Reshaping a minibinder against a Streptomyces ester cyclase

The site on this Streptomyces ester cyclase posed a mixed chemical problem. Along one helix, acidic and basic side chains gave way to a nonpolar patch, so a binder had to cover hydrophobic surface while accommodating the charges beside it. The starting point was a helical minibinder of 93 residues. All structures, and all judgments of whether binding rose, fell or held, were computed rather than measured.

Target: MFELAQELAVAKSRQDVPAAMKLFHRDMVLEAPAFGTTARGPDENEKALIGFFASFPDYGIELQGHADNGDALVCWGTARMTMTGDRFGVVPDGRRAELPVFIQFAFKDGLIAGERFFFDLSALCAQSGVSTDTVRRTVFGGAVDPEALAHGHRQPGFLDARHPHPPSSTSRIEPIRGEET

Starting binder: SIEEEYERLLDEIAEGFNKLDLKDPEGVRRVVRKLRRIRRRLRRLARHPRITPRERRAVKRLIKDVNNLIAYLQGKADYKALGGFVMVLMARR

The predicted pose of the binder on its target:
């Protein structure tokens, strides 16, 4: 169980999509709750990995411990990544963020059948010099609040999908249209 | 409105990409043709008489995203050229 998680960590730290896919069961579900995303099965899994590594091209993860209850494996460790900003509607400051992570794995037929990837999005954004709300609204549609979803239909929106302004002329953070109006 | 057409076009891009089996060559060709039609509509939108400079910049950025996606699907560019665009498309499922 943990050996497969370590192999996946190595593959992901190399941005090696084919190597990661070889470890996945055909019923694999990838989840990233901080981004509100779920990818089910081989086609969506590959697209999710491609999108993630395109957004964080230097992603690295070190697993530092694990526990299991016979059904699920939980790993914890440190992830390191530099955000590419233009697709998030932000201008990151170029720092490589370093974050604690927790990852829940499920297994089927000796393969990885589930990964739920937990980290603090606000910590990633703080270490990247960007607004958490902007990132959630521009790229991932944000957390599902029924009232916010009903009124925030503009995310990831026309204006929110693009960075508002270069910071060259202003010292204040500008509101994002897809944020609370 | 311009915003409504932009969002509609983005949803059409997302639908095409999210339904695509990347290992299906005929599906890839079909989606590339669809993306080229959407790109023409985006180019027309960028020339809209009432478009604001901010709106035009957003439309032009989406055109660049579509160009990169077409190049990737045709095997002419690495997936890293896509940036976070794939995640934006997947979020619109």
């Amino acid at each position: 169980m943990f050996e497969l998680a370590q192999e996946l960590a190595v593959a992901k730290s190399r941005q090696d999509v084919p190597a990661a896919m070889k470890l996945f069961h055909r019923d694999m579900v990838l989840e990233a709750p901080a981004f509100g995303t779920t990818a089910r099965g081989p086609d969506e899994n590959e697209k999710a990995l491609i999108g993630f590594f395109a957004s964080f091209p230097d992603y690295g993860i070190e697993l530092q411990g694990h526990a299991d209850n016979g059904d699920a494996l939980v790993c914890w460790g440190t992830a390191r990544m530099t955000m590419t900003g233009d697709r998030f509607g932000v201008v990151p400051d170029g720092r490589r963020a370093e974050l604690p992570v927790f990852i829940q794995f499920a297994f089927k037929d000796g393969l990885i059948a589930g990964e739920r990837f937990f980290f603090d999005l606000s910590a990633l954004c703080a270490q990247s010099g960007v607004s958490t709300d902007t990132v959630r609204r521009t790229v991932f549609g944000g957390a599902v609040d029924p009232e916010a979803l009903a009124h925030g239909h503009r995310q990831p929106g026309f204006l929110d999908a693009r960075h508002p302004h270069p910071p060259s002329s202003t010292s204040r953070i500008e509101p994002i249209r897809g944020e609370e109006t | 409105s311009i915003e409504e057409e932009y969002e509609r076009l983005l949803d059409e891009i997302a639908e095409g990409f999210n339904k695509l089996d990347l290992k299906d060559p005929e599906g890839v060709r079909r989606v590339v043709r669809k993306l080229r039609r959407i790109r023409r509509r985006l180019r027309r939108l960028a020339r809209h008489p009432r478009i604001t400079p901010r709106e035009r910049r957003a439309v032009k950025r989406l055109i660049k995203d579509v160009n990169n996606l077409i190049a990737y699907l045709q095997g002419k560019a690495d997936y890293k050229a896509l940036g976070g665009f794939v995640m934006v498309l997947m979020a619109r499922r």

Round 1 tried p.Glu55Leu in the binder's third helix, where the glutamate rested against target Phe158. The substitution was predicted to be neutral and was not kept. The binder shifted, and leucine found no lasting partner, suggesting that the original contact contributed little.

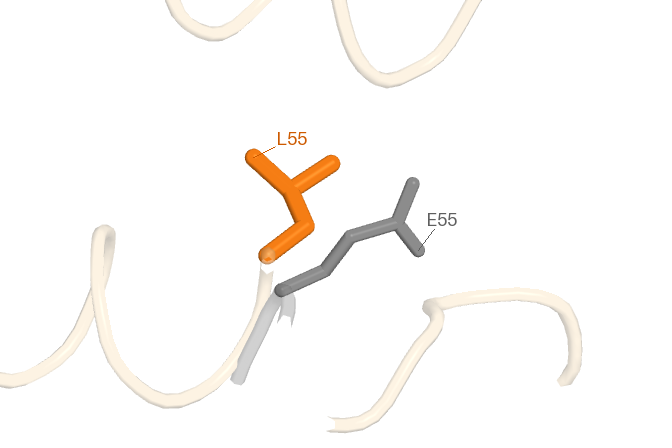
Close-up of p.Glu55Leu with the old binder laid onto the new pose, old side chain gray and new orange; target residues, otherwise blue, are too distant to appear. Only one of the repeated predictions is pictured each time, with dashes for its possible hydrogen bonds; the text goes by what most predictions agree on, which may be fewer bonds.

Round 2 reversed a loop charge with p.Lys80Asp, at a lysine that grazed target Ala54. The modelled interaction got weaker. No reliable pose emerged, and so marginal a contact did not explain the loss.

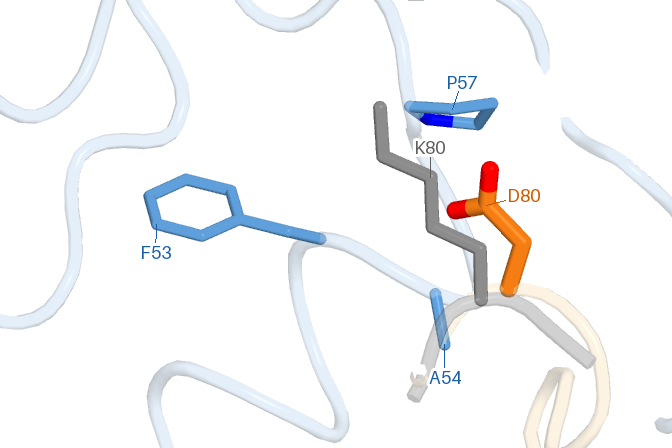
The p.Lys80Asp site with target Phe53, Ala54 and Pro57.

Round 3 combined p.Glu3Asp + p.Tyr72Phe + p.Tyr79Leu. Binder Glu3 lay against target Phe158, and binder Tyr72 brushed target Ile50. Tyr79, in a binder loop, hydrogen-bonded to the backbone of target Gln15 and covered target Ile50, Phe53 and Ala54. The set was predicted to impair binding, and the binder could not be placed confidently. Leucine's inability to make that hydrogen bond may have mattered, but no substitution was isolated.

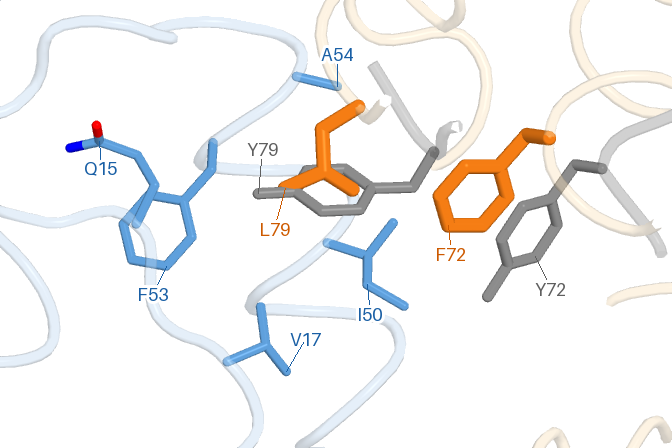
Substitutions p.Tyr79Leu + p.Tyr72Phe with target Gln15, Val17, Ile50, Phe53 and Ala54.

Round 4 made p.Arg92Lys near the binder's C terminus, where arginine had no persistent target contact. This was predicted to be tolerated, though it was not adopted. In a shifted pose, lysine just reached target Gln155 while preserving the positive charge.

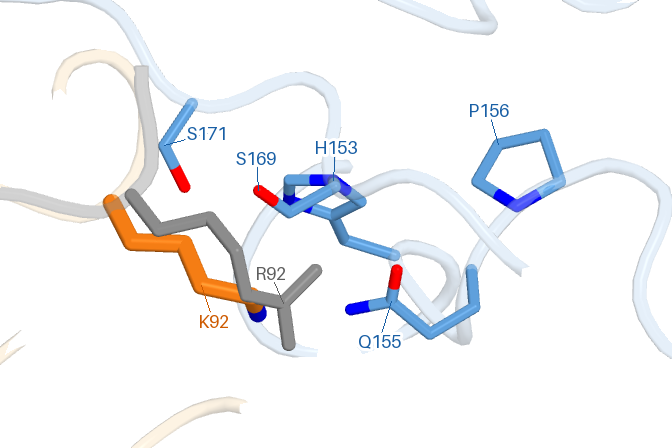
The p.Arg92Lys site with target His153, Gln155 and Pro156.

Round 5 introduced p.Leu62Tyr + p.Gly84Gln + p.Phe85Trp. Binder Leu62 skimmed target Arg162; in the binder's fourth helix, Gly84 lightly touched target Ser55 and Arg87, and Phe85 leaned on that same Arg87. The predicted effect was strongly negative, with no dependable pose. All three residues grew, so crowding was plausible, although the blame could not be divided.

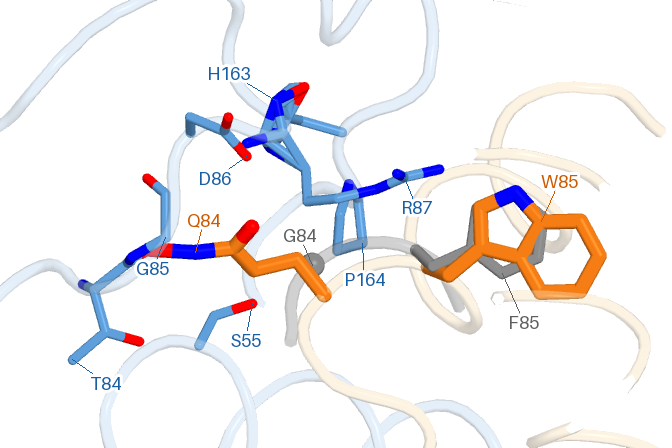
Substitutions p.Gly84Gln + p.Phe85Trp with target Ser55, Asp86 and Arg87.

Round 6 tested p.Tyr72Gln, at the third-helix tyrosine on the edge of target Ile50. It was predicted to be severely damaging and left the pose uncertain. The ring may have supported local packing in a way that flexible, polar glutamine could not, but its faint target contact hardly accounted for so large an effect.

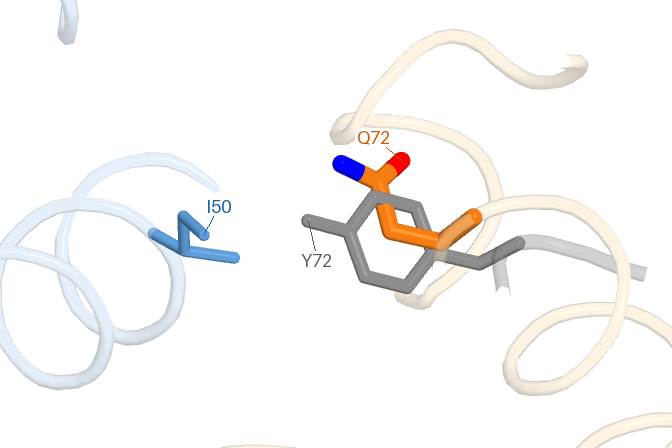
The p.Tyr72Gln site with target Ile50.

Round 7 brought p.Glu3Asp + p.Lys23Asn + p.Tyr79Glu. Binder Glu3 met target Phe158, binder Lys23 formed a salt bridge with target Glu46, and binder Tyr79 spanned target Gln15 and the nonpolar patch. Together they were predicted to be deleterious, and no trustworthy pose resulted. Losing the ion pair or putting a carboxylate against hydrophobic surface could each have contributed.

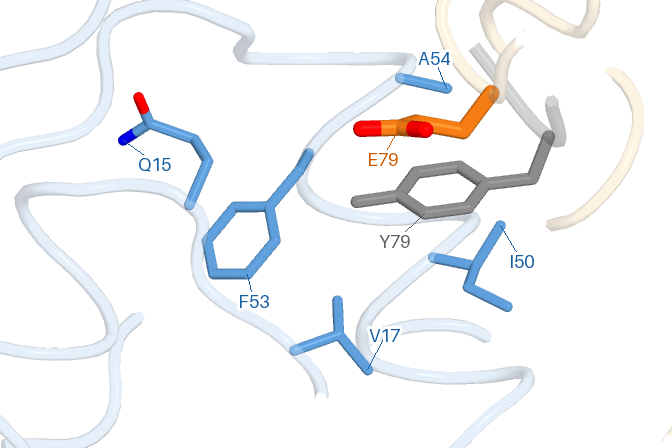
The p.Tyr79Glu site with target Gln15, Val17, Ile50, Phe53 and Ala54.

Round 8 trimmed the binder's unpartnered Arg92 with p.Arg92Ala. The modelled interaction weakened, and its geometry became uncertain. Since lysine had been tolerated, positive charge or side-chain length may have helped here, though no direct contact showed how.

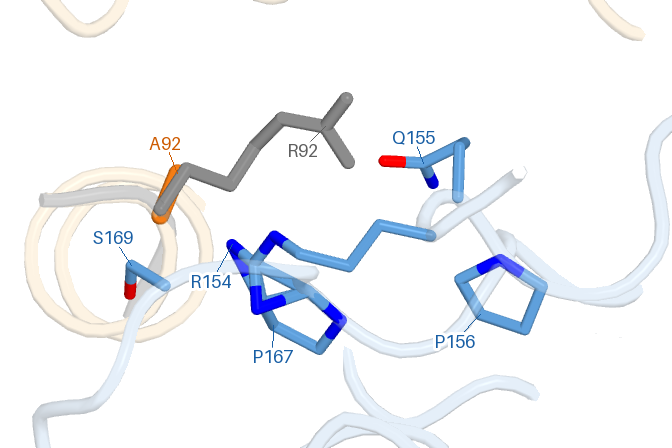
The p.Arg92Ala site with target Arg154, Gln155 and Pro156.

Round 9 applied p.Leu20Gln + p.Asp21Ser + p.Lys64Arg to the still unchanged starting binder. In the loop after its first helix, Leu20 made a backbone hydrogen bond to target Lys47, and Asp21 sat near the like charge of target Asp43. Binder Lys64 had no stable target partner. The combination was predicted to be highly advantageous and became the working design.

As the pose adjusted, binder Ser21 hydrogen-bonded to target Asp43, binder Gln20 kept the backbone bond, and binder Arg64 stayed unengaged. Binder Arg54 also gained a hydrogen bond to the backbone of target Leu159. Exchanging repulsion between carboxylates for a hydrogen bond was the likeliest explanation, but serine was never tested alone.

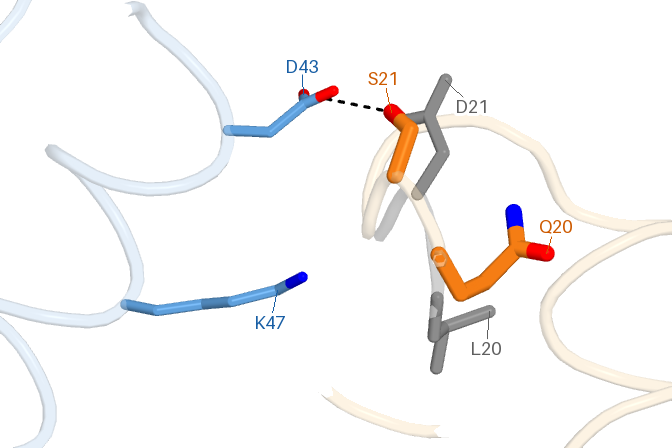
Substitutions p.Asp21Ser + p.Leu20Gln with target Asp43 and Lys47.

Round 10 made p.Arg93Met at the binder's terminal residue, which hydrogen-bonded to the backbone of target Thr38 and paired with target Glu44. The predicted effect was negative. Methionine still lay against that glutamate but could supply neither polar interaction. In the altered pose, binder Tyr79 also lost its bond to target Gln15, and a new salt bridge from binder Arg64 to target Asp86 apparently did not compensate.

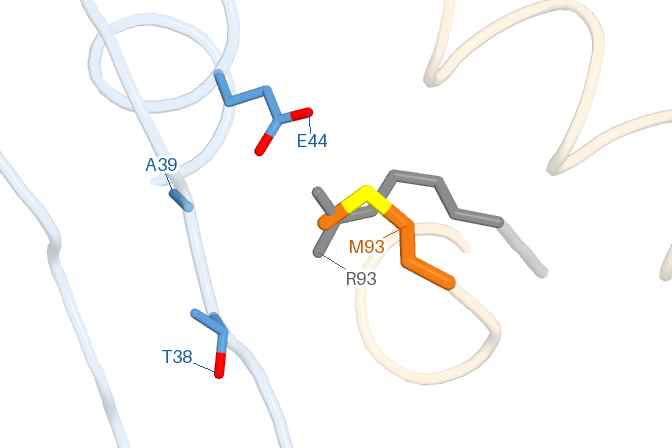
The p.Arg93Met site with target Thr38, Ala39 and Glu44.

Round 11 tried p.Arg61Leu in the third helix, where the arginine stood near another positive charge, target Arg87. Predicted binding was essentially unchanged, and the working design stood. Leucine made no lasting contact. Binder Tyr72 settled onto target Ile50 as binder Tyr79 left it, and the hydrogen bonds to target Gln15 and Leu159 disappeared. Those losses may have offset any relief of repulsion.

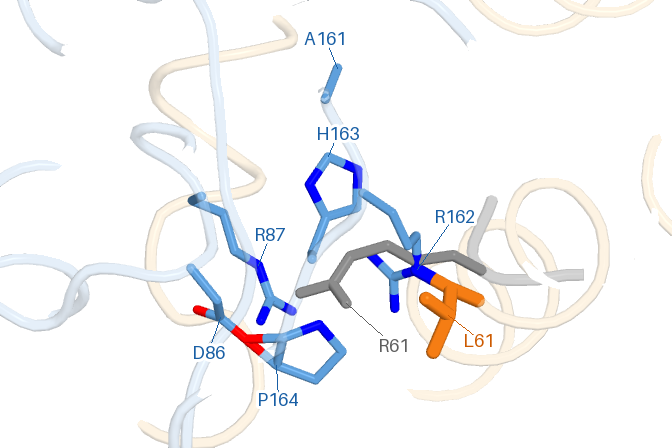
The p.Arg61Leu site with target Asp86, Arg87 and Arg162.

Round 12 replaced the salt-bridge partner of target Glu46 through p.Lys23Phe. The modelled interaction became much weaker. The binder moved, and the ring lay against target Pro42 and Asp43, probably a poor exchange for charge pairing on this acidic stretch.

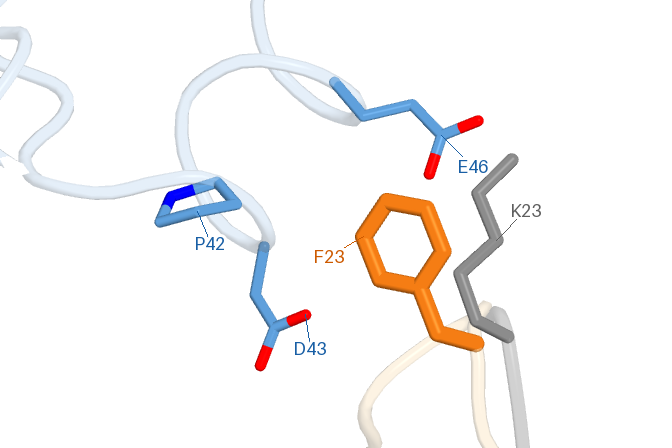
The p.Lys23Phe site with target Pro42, Asp43 and Glu46.

Round 13 tested p.Phe85Leu, where the ring now only grazed target Arg87. It was predicted to be beneficial and was carried forward. Leucine touched that arginine just as lightly, while the pose moved and binder Glu3 and Arg54 lost hold of target Phe158 and Leu159, respectively. The contacts did not explain the gain; perhaps a smaller side chain let the fourth helix seat more easily.

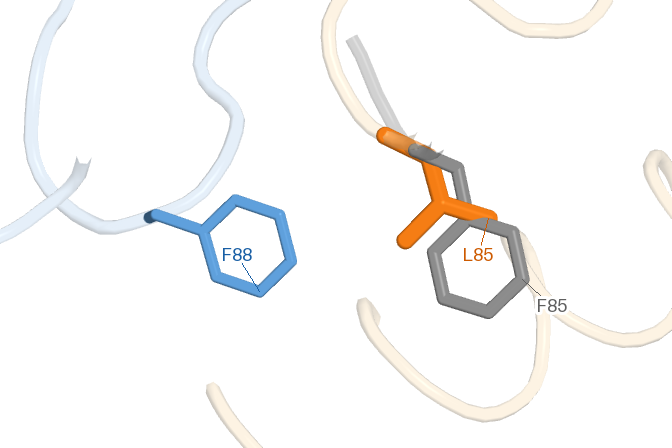
The p.Phe85Leu site with target Phe88.

Round 14 changed the neighbouring glycine, in glancing contact with target Ser55 and Arg87, through p.Gly84Ser. This was predicted to impair binding. Serine pressed against target Arg87 and Phe88 in a shifted pose. A side chain here may have obstructed close approach, which would also fit the glutamine in round 5.

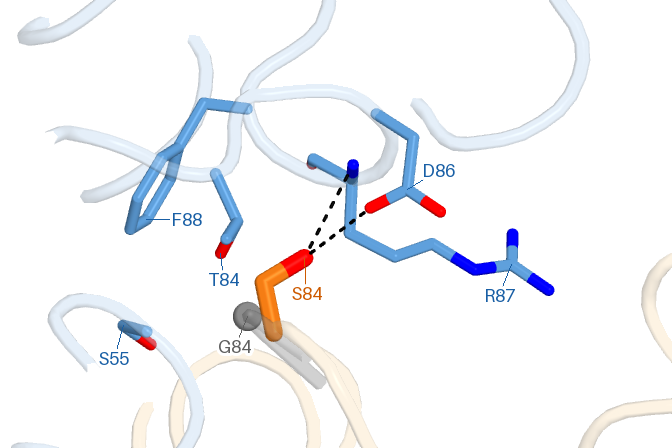
The p.Gly84Ser site with target Ser55, Arg87 and Phe88.

Round 15 introduced p.Tyr79Lys, at a tyrosine that by then rested on target Phe53 and Ala54 without its earlier hydrogen bond. The modelled interaction got stronger, and lysine joined the working design. With the binder repositioned, it hydrogen-bonded to the backbone of target Gln15 and lay along target Gln15, Val17, Ile50 and Phe53. Its methylenes probably covered the nonpolar surface while its amine reached the carbonyl, a combination that neither leucine nor glutamate could offer.

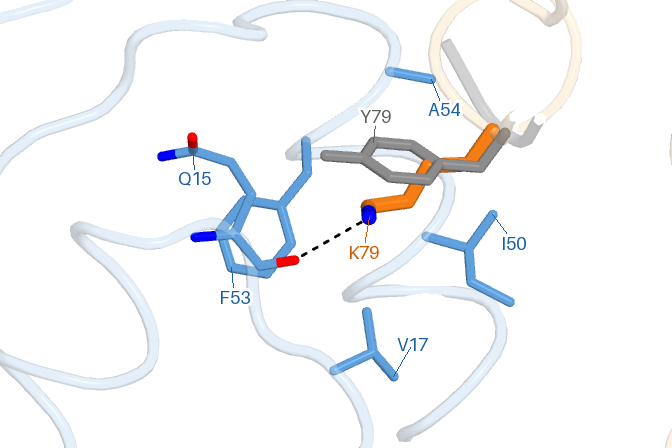
The p.Tyr79Lys site with target Gln15, Val17, Ile50, Phe53 and Ala54.

Round 16 made p.Lys80Leu at the adjacent lysine, now lying against target Pro57. It was predicted to be strongly deleterious, with no reliable placement of the binder. As aspartate had also fared poorly, this position seemed to need lysine's reach or positive charge.

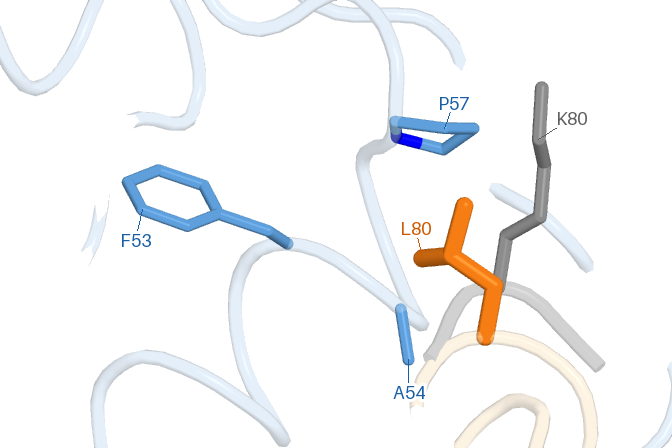
The p.Lys80Leu site with target Phe53, Ala54 and Pro57.

Round 17 tried p.Met90Asp in the fourth helix, where methionine nestled against target Glu44, Lys47 and Ala48. The predicted effect was sharply negative. The binder shifted, bringing aspartate against target Thr37 and binder Met87 onto target Phe52. The short carboxylate probably failed to fill methionine's place and was repelled by target Glu44.

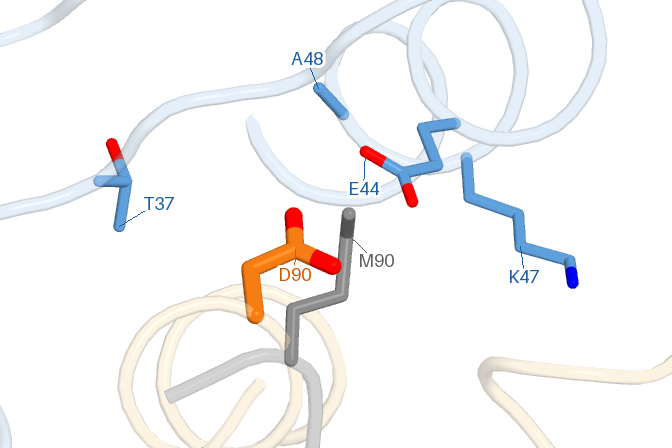
The p.Met90Asp site with target Thr37, Glu44, Lys47 and Ala48.

The best design carried p.Leu20Gln + p.Asp21Ser + p.Lys64Arg + p.Tyr79Lys + p.Phe85Leu. Its interface was modelled with confidence, and it was predicted to bind far better than the starting binder.

Final binder: SIEEEYERLLDEIAEGFNKQSLKDPEGVRRVVRKLRRIRRRLRRLARHPRITPRERRAVKRLIRDVNNLIAYLQGKADKKALGGLVMVLMARR

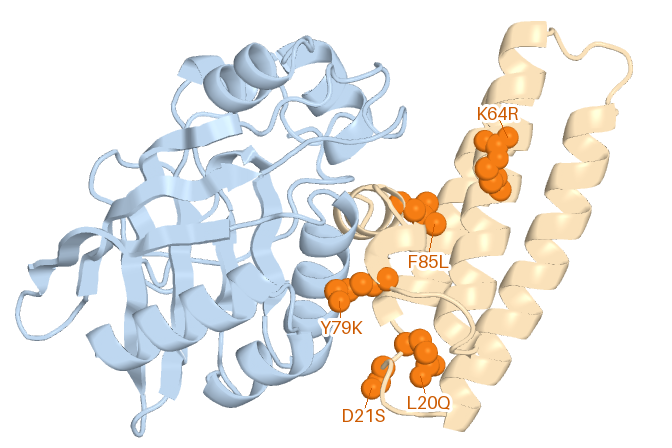
The whole final complex, target pale blue and binder pale orange, with side chains that differ from the start as orange spheres.

Overall, the predictions favored a binder that matched the target helix's charges and covered its nonpolar face. On the polar side, that meant the backbone of binder residues 17, 18 and 20 engaging target Lys47, a neutral hydrogen-bonding residue at binder position 21 facing target Asp43, and positive side chains at binder positions 23 and 93 for target Glu46 and Glu44. Hydrophobic coverage came from binder Phe17, Leu22, Tyr72, Val86, Met87 and Met90. Binder position 79 did best with a long, flexible hydrogen-bond donor, 80 with lysine, 84 with glycine, 85 with leucine and 92 with a basic residue.

The predictions argued against placing acids beside the target's carboxylates, trading salt bridges for nonpolar contact, removing the ring at binder position 72 or adding bulk at binder positions 84 and 85.